Client: The target is a YokE-like PH domain-containing protein from Entomoplasmataceae.

Target sequence: MSLVNTKEYKYLEKLLFENETIKASIVGEIESIAYLVAFTQSRLFLVKKQIDIFVEVQQFGLEEIFDIKINFVGDIFDVVLYVKDKPIIKIDYLEANISKDFSKKLFEAINLWINNI

Starting minibinder: DFDFELILPLLHRVLDSDDFEAALREAMELVRERARENGRDPEESARRFERMVRVFRRRRREALA

The predicted pose of the binder on its target:
């Protein structure tokens, strides 16, 4: 029921460093495939949601993100991440509050990173 | 703890502007005004905004080079 009880989220928790915590997570569609998208103080994870016992994970540092955009048509929102040396990541089929809250928290995490260097 | 609904559109406005320095100055003043309204330090808020804008601008230029 809750994202924290999913195998994808539990797998991510095992990848974290001792002082690393997940700051926000959502489920959205990337190229029509469901993903758990989560980020920490330092990196963002894309976890493909599959029936299989295997967990496919992609990740990149927050410093690689160079833009974040929110788009919408009616009540359907997407969050678009622009990441160095990667194709555009469009996280689709989100509710307005979810997309805005996730984007705000991600922007806050990036801002903390920038202001701590 | 920053005003996301103001900051993100201002960031895009500055990054997409033909005159970056002028757009940045205008956006920083709006950030100062909003900080004052919210009881926050206007100069610190503007400095953090400028730093963020300049980092995003650098990353964007490097990514598109």
């Amino acid at each position: 029921m809750s994202l924290v009880n999913t195998k994808e989220y539990k797998y991510l928790e095992k990848l974290l460093f001792e002082n690393e915590t997940i700051k926000a997570s959502i489920v959205g569609e990337i190229e029509s495939i469901a993903y758990l998208v989560a980020f920490t103080q330092s990196r963002l994870f894309l976890v493909k949601k599959q029936i299989d016992i295997f967990v496919e994970v992609q990740q990149f540092g927050l410093e690689e993100i160079f833009d974040i955009k929110i788009n919408f048509v009616g009540d359907i929102f997407d969050v678009v991440l622009y990441v160095k040396d990667k194709p555009i990541i469009k996280i689709d089929y989100l509710e307005a509050n979810i997309s805005k809250d996730f984007s705000k928290k991600l922007f806050e995490a990036i801002n903390l990173w920038i202001n701590n260097i | 703890d920053f005003d996301f609904e103001l900051i993100l559109p201002l960031l895009h406005r500055v990054l997409d502007s033909d005159d970056f320095e002028a757009a940045l100055r205008e956006a920083m003043e709006l950030v100062r005004e909003r900080a004052r309204e919210n009881g926050r330090d206007p100069e610190e808020s503007a400095r953090r905004f400028e730093r963020m804008v300049r980092v995003f601008r650098r990353r964007r230029r490097e990514a598109l080079a």

Consultant: All structures and binding changes here are computed predictions, not measurements.

Client: The first mutant is F2W/H12Q. Binder F2 rests on target F107, while binder H12 hydrogen-bonds to the target's D67 and I68 backbone and lies against its K69. Is this predicted to bind better than the starting design?

Consultant: No, it is a poorer binder in the model, which cannot place it reliably. Tryptophan adds bulk and glutamine removes a ring from a polar site, so either could be responsible.

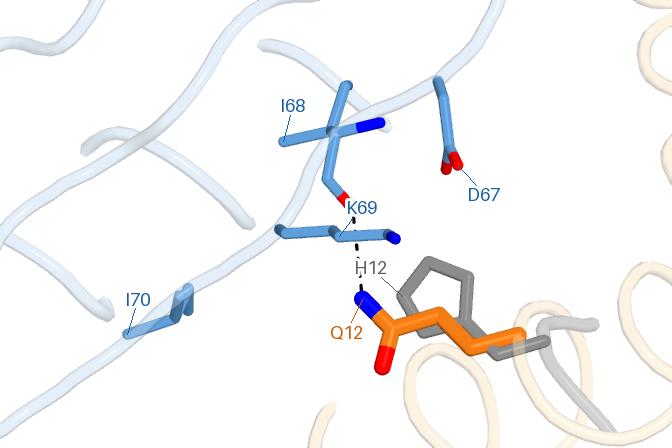
H12Q beside target D67, I68, K69 and I70, with the old side chain gray, the new one orange and target residues blue. Throughout, dashed lines are the polar contacts of just the one model drawn; the text follows the consensus of the predictions, so the two can differ.

Client: Binder R48 leans on target N115. Does R48G retain less predicted affinity?

Consultant: No, about the same, so the starting design stays. Glycine only grazes target N111 and N115, while binder R51 gains a hydrogen bond to N115. The long side chain at 48 seems dispensable.

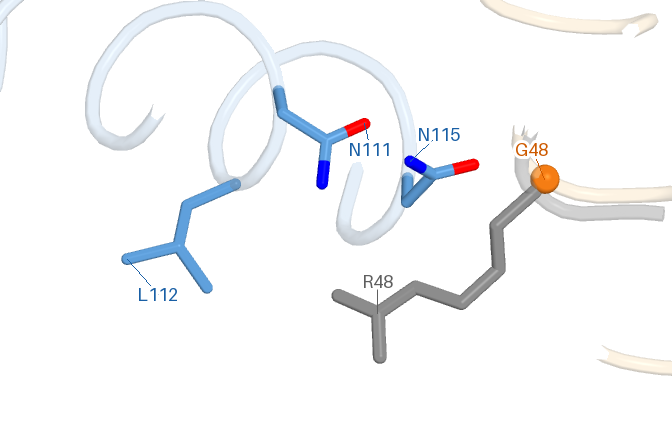
R48G with target N111, L112 and N115.

Client: Binder A63, near the end of helix 3, touches target F66. Is modelled binding diminished with A63P?

Consultant: Yes, diminished. Proline loses F66 and merely brushes target D85. It has no backbone NH for helical hydrogen bonding, so it probably distorts the end of the helix.

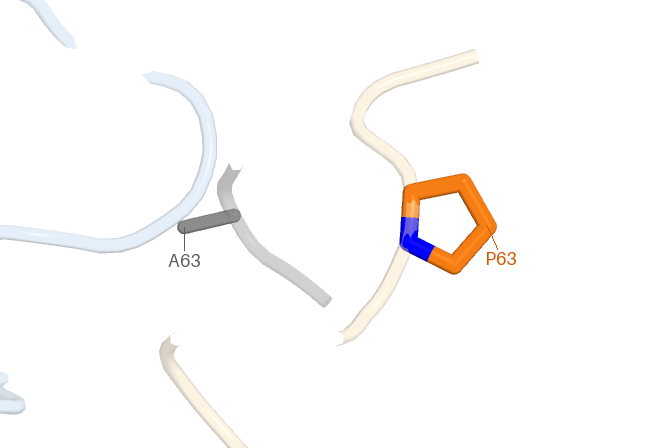
A63P, with the old binder laid onto the new pose and no target residue near enough to draw.

Client: Were the binder to carry F2N, replacing the loop residue that rests on target F107, how would it fare?

Consultant: Likely on par with the starting design, which we keep. Asparagine makes no lasting target contact, so the ring at 2 appears to contribute little here.

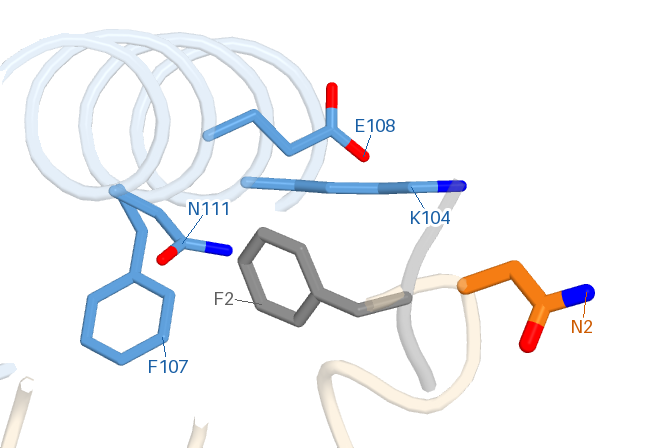
F2N with target K104, F107, E108 and N111.

Client: Next is H12Y/F56I. Binder H12 bonds to the target's D67 and I68, and binder F56, in helix 3, sits against target F66, D67, F107, I110 and I114. What is the expected affinity change?

Consultant: A large predicted decrease, with no dependable bound arrangement. Tyrosine may be too long for the histidine's site, and isoleucine, branched near the backbone, may fit the hydrophobic patch poorly. This mutant cannot separate those possibilities.

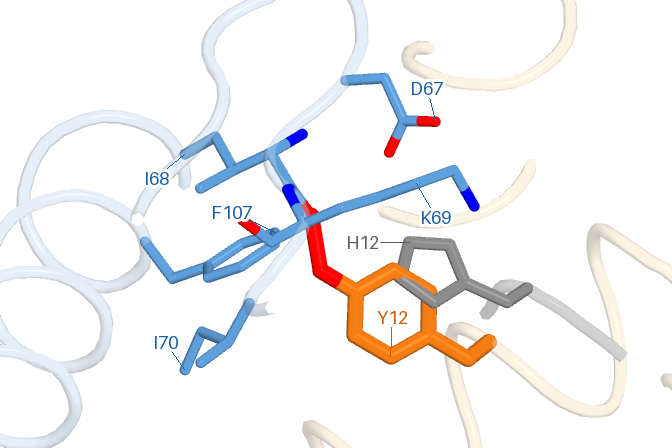
H12Y with target D67, I68, K69, I70 and F107.

Client: Binder R51 lies against target I114 and N115 and hydrogen-bonds to the latter's backbone. Does R51K make a better binder in the model?

Consultant: No, they are on par, and the starting design stands. Lysine still touches target I114 and now bonds to that residue's backbone. Another long, positive side chain can apparently do much the same job.

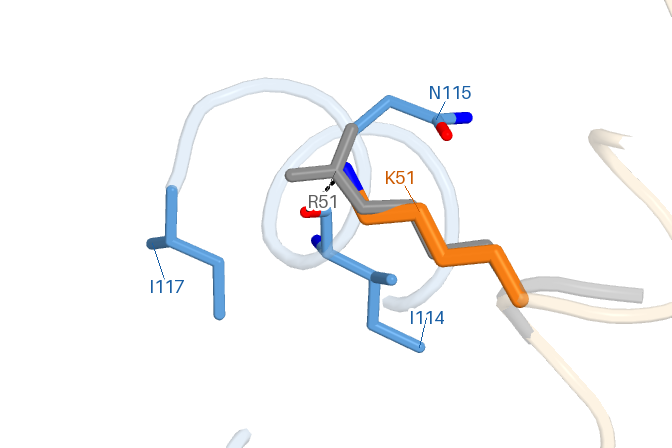
R51K with target I114, N115 and I117.

Client: Take F56M/R59I. Binder F56 covers the patch around target F66 and F107. Binder R59 hydrogen-bonds to the backbone of target E63 and I65 and touches target E63 and F66. Is less affinity expected?

Consultant: Yes, less is predicted, and the placement becomes uncertain. Isoleucine cannot supply arginine's side-chain hydrogen bonds, which is a plausible cause, though this pair alone cannot assign the loss.

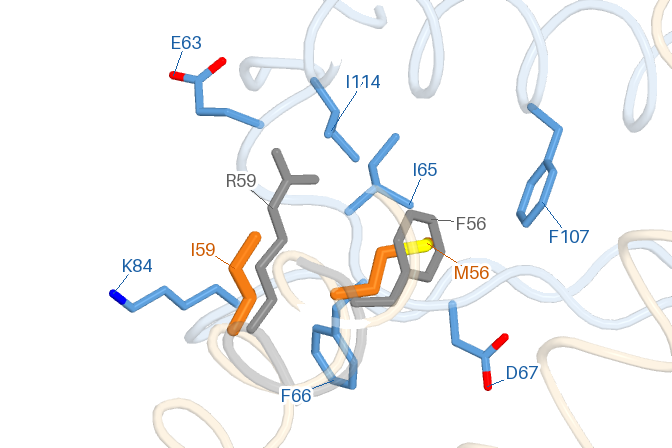
R59I and F56M with target E63, I65, F66, D67, K84, F107 and I114.

Client: In D1S/V55P, the outgoing binder D1 just grazes target E108, and binder V55 rests on target I114. Is predicted binding diminished?

Consultant: Yes, greatly, and no reliable complex emerges. I suspect the proline, which could kink helix 3 along its target-facing stretch, but neither replacement is tried alone.

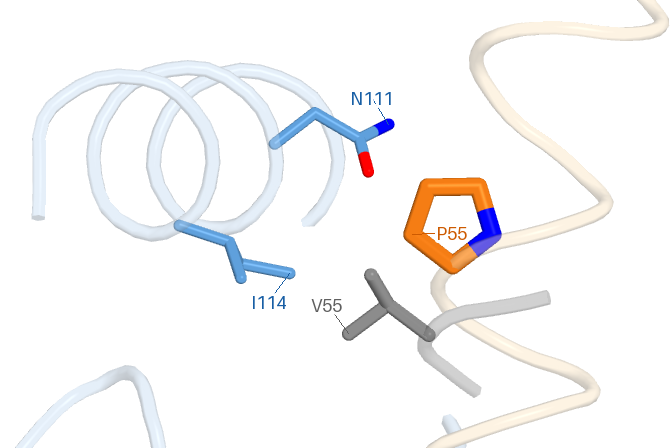
V55P with target N111 and I114.

Client: Were the binder to carry only F56M, replacing the ring that meets target F66, D67, F107, I110 and I114, how would it fare?

Consultant: Likely better than the starting design, making it the best design so far. Methionine keeps only the contact with target F66, so the contacts do not explain the gain; perhaps a flexible chain lets the helix settle more comfortably. This also points to R59I as the liability in F56M/R59I.

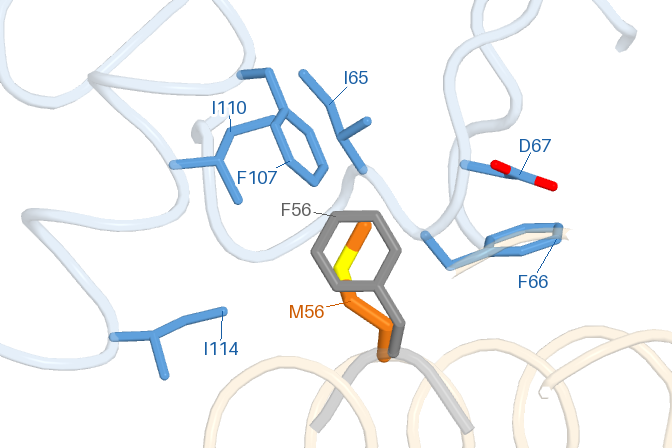
F56M with target I65, F66, D67, F107, I110 and I114.

Client: With M56 carried forward, binder H12 still engages target D67, I68 and K69. What affinity change is expected for H12K?

Consultant: A large predicted decrease, and the model finds no convincing placement. Although lysine could pair with target D67, it would also bring positive charge near target K69. Histidine's compact, mostly neutral ring, able to donate and accept hydrogen bonds, probably suits this strand better.

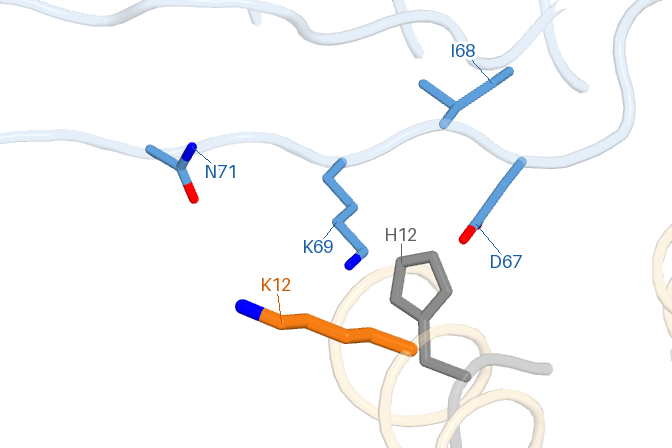
H12K with target D67, I68, K69 and N71.

Client: Binder L11 in helix 1 and M52 in helix 3 both touch target F107. Is L11F/M52F a better predicted binder than the best design so far?

Consultant: Yes, it is better in the model, and both replacements are carried forward. Binder F11 stays on target F107, while binder F52 spreads across target F107, I110, N111 and I114. Binder M56 gains target I110 and I114, although binder I7 slips away from F107. Fuller coverage of this largely hydrophobic helix face may explain the gain, but the credit belongs to the pair.

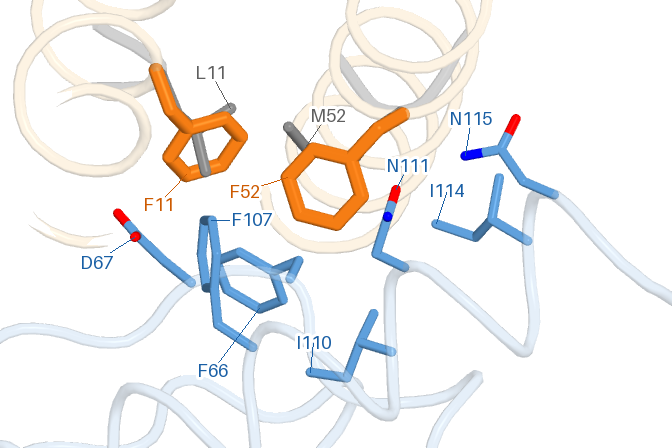
M52F and L11F with target F66, D67, F107, I110, N111, I114 and N115.

Client: Now H12R/A63L. Binder H12 has its hydrogen bonds to target D67 and I68, and binder A63 touches target F66 and K84. Does this mutant retain less predicted affinity?

Consultant: Yes, far less. Arginine forms a salt bridge with target D67 and keeps the I68 backbone bond, but sits close to the like-charged target K69. Leucine keeps alanine's partners, while binder R59 loses target I114. Repulsion would fit the H12K result, though leucine's bulk could also contribute.

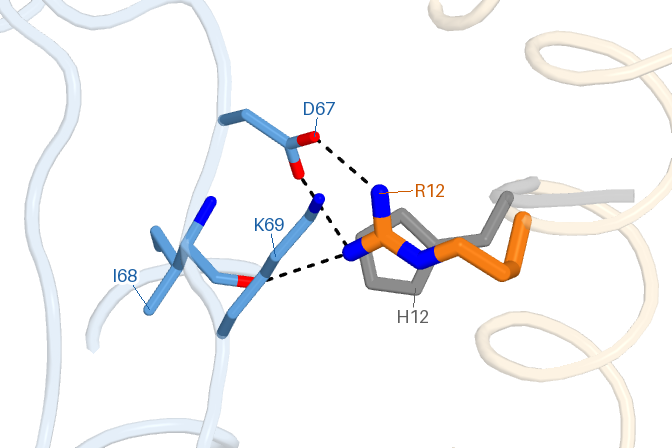
H12R with target D67, I68 and K69.

Client: Binder R51 now bonds to the backbone of target I114 and touches target I114 and N115. Is modelled binding diminished with R51N?

Consultant: No, it is essentially undiminished, and the best design so far stays. Asparagine gives up I114 but hydrogen-bonds to target N115. Neither length nor positive charge seems essential here.

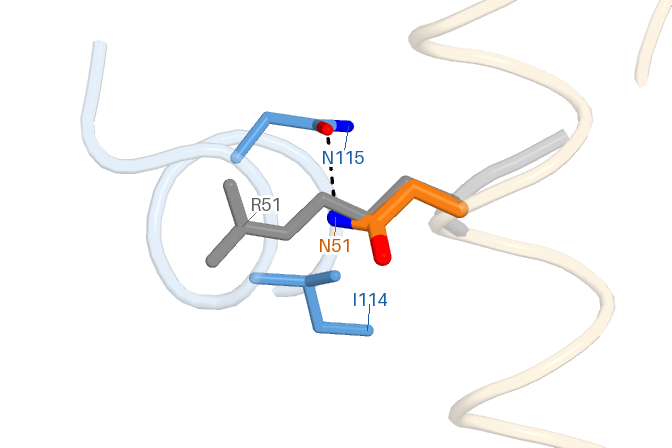
R51N with target I114 and N115.

Client: Binder I7, in helix 1, now only skims target F107. How would the binder fare with I7V?

Consultant: Likely on par, so I7 remains. Valine has no persistent target contact, and binder R48 picks up target I117. Trimming a marginal contact presumably costs little.

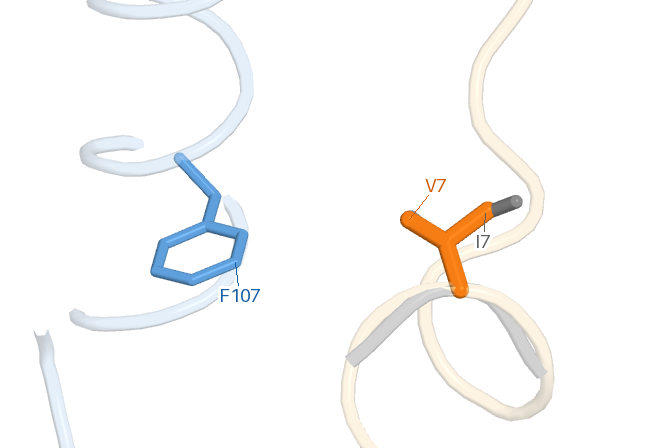
I7V with target F107.

Client: Consider F11L/R48Y. Binder F11 rests on target F107, and binder R48 touches target N115 and bonds to it through its own backbone. What is the expected affinity change?

Consultant: A predicted decrease. Leucine still meets F107, and tyrosine keeps the N115 contacts and adds target I117. However, binder H12 loses target K69 and binder M56 loses target I110. The binder may sit less snugly, through either replacement or both.

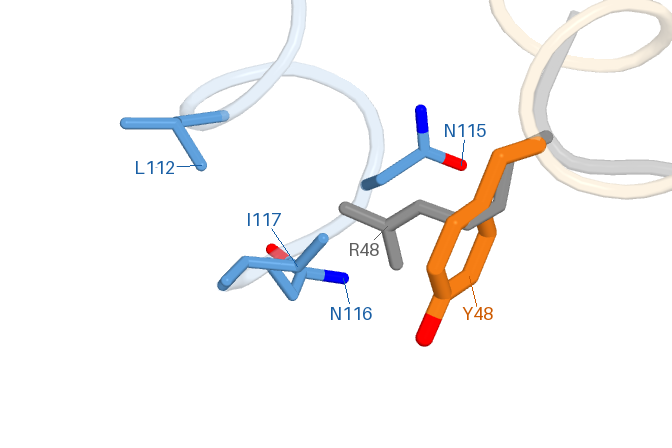
R48Y with target L112, N115, N116 and I117.

Client: Binder F52 lies across target F107, I110, N111 and I114. Is F52H a better binder in the model?

Consultant: No, a poorer one. Histidine keeps those partners and adds a hydrogen bond to target N111, as does binder R48. Binder I7 regains target F107 and binder M56 reaches target I65, but M56 loses target I110 and I114, and binder R59 also loses I114. The new bonds probably cannot make up for a smaller, polar ring on a hydrophobic surface.

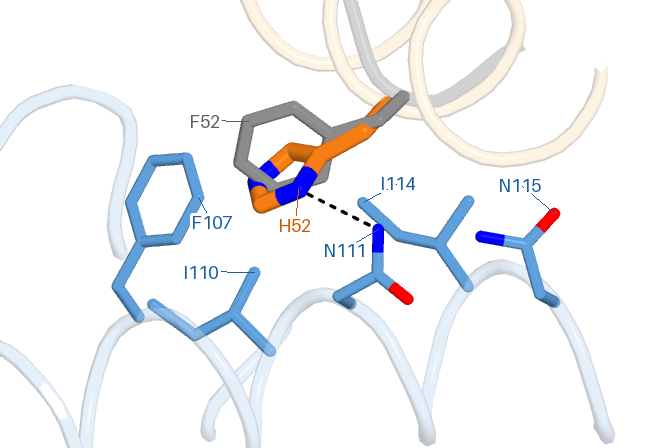
F52H with target F107, I110, N111, I114 and N115.

Client: Binder I7 still has only its glancing contact with target F107. Does I7Q retain less predicted affinity?

Consultant: No, it holds far more and becomes the best design so far. Glutamine lies against F107, binder F2 gains target L112 and binder M56 gains target I65, while binder F11 loses F107. An unbranched side chain may reach the ring more easily than isoleucine or valine, with a tip that tolerates water. Still, these modest shifts do not fully explain so large a gain.

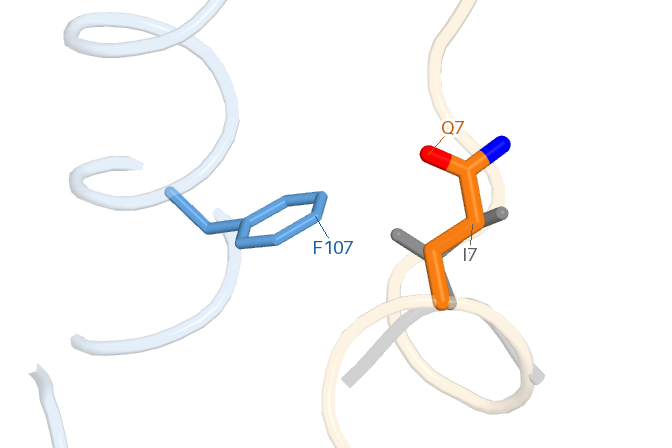
I7Q with target F107.

Client: With Q7 carried forward, binder R51 touches target I114 and bonds to its backbone. Is predicted binding diminished with R51P?

Consultant: Yes, sharply, and the binder has no trustworthy placement. Since lysine and asparagine are tolerated here, disruption of helix 3 is a likelier cause than the loss of arginine.

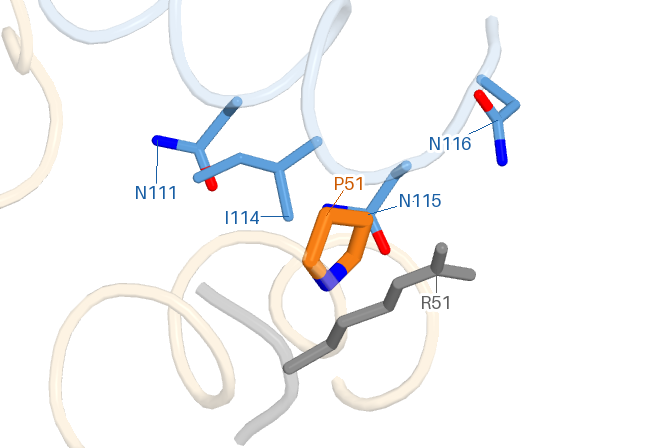
R51P laid onto the earlier design's pose, with target N111, I114, N115 and N116.

Client: Which design is best overall?

Consultant: The one carrying I7Q/L11F/M52F/F56M. It is predicted to bind far better than the starting design, with a confidently modelled interface.

Final sequence: DFDFELQLPLFHRVLDSDDFEAALREAMELVRERARENGRDPEESARRFERFVRVMRRRRREALA

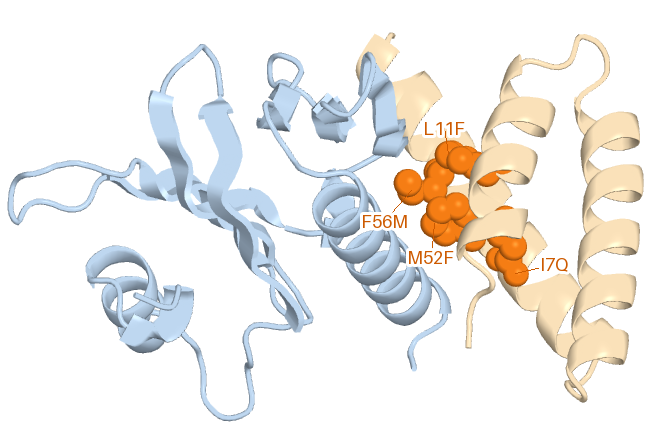
The whole final complex, with the target pale blue, the binder pale orange and side chains that differ from the start as orange spheres.

Client: What does this target want from a binder?

Consultant: The predictions favor hydrophobic coverage of target F107, I110, I114 and F66. On binder helix 3, that means phenylalanine rather than histidine at 52 and flexible methionine at 56, with V55 alongside. On helix 1, glutamine is favored at 7, joining binder F4 and L8 around target F107, though those two are never varied. Binder F11 arrives together with F52, so its own value is unsettled.

The predictions also favor keeping binder H12 for the target strand at D67, I68 and K69 and, less directly, binder R59 for the target backbone around E63 and I65. Binder positions 2, 48 and 51 accept some smaller residues without a predicted gain. Avoid positive charge at 12 beside target K69, and proline in the target-facing stretch of helix 3. An added hydrogen bond or salt bridge does not ensure better predicted binding if the surrounding fit suffers.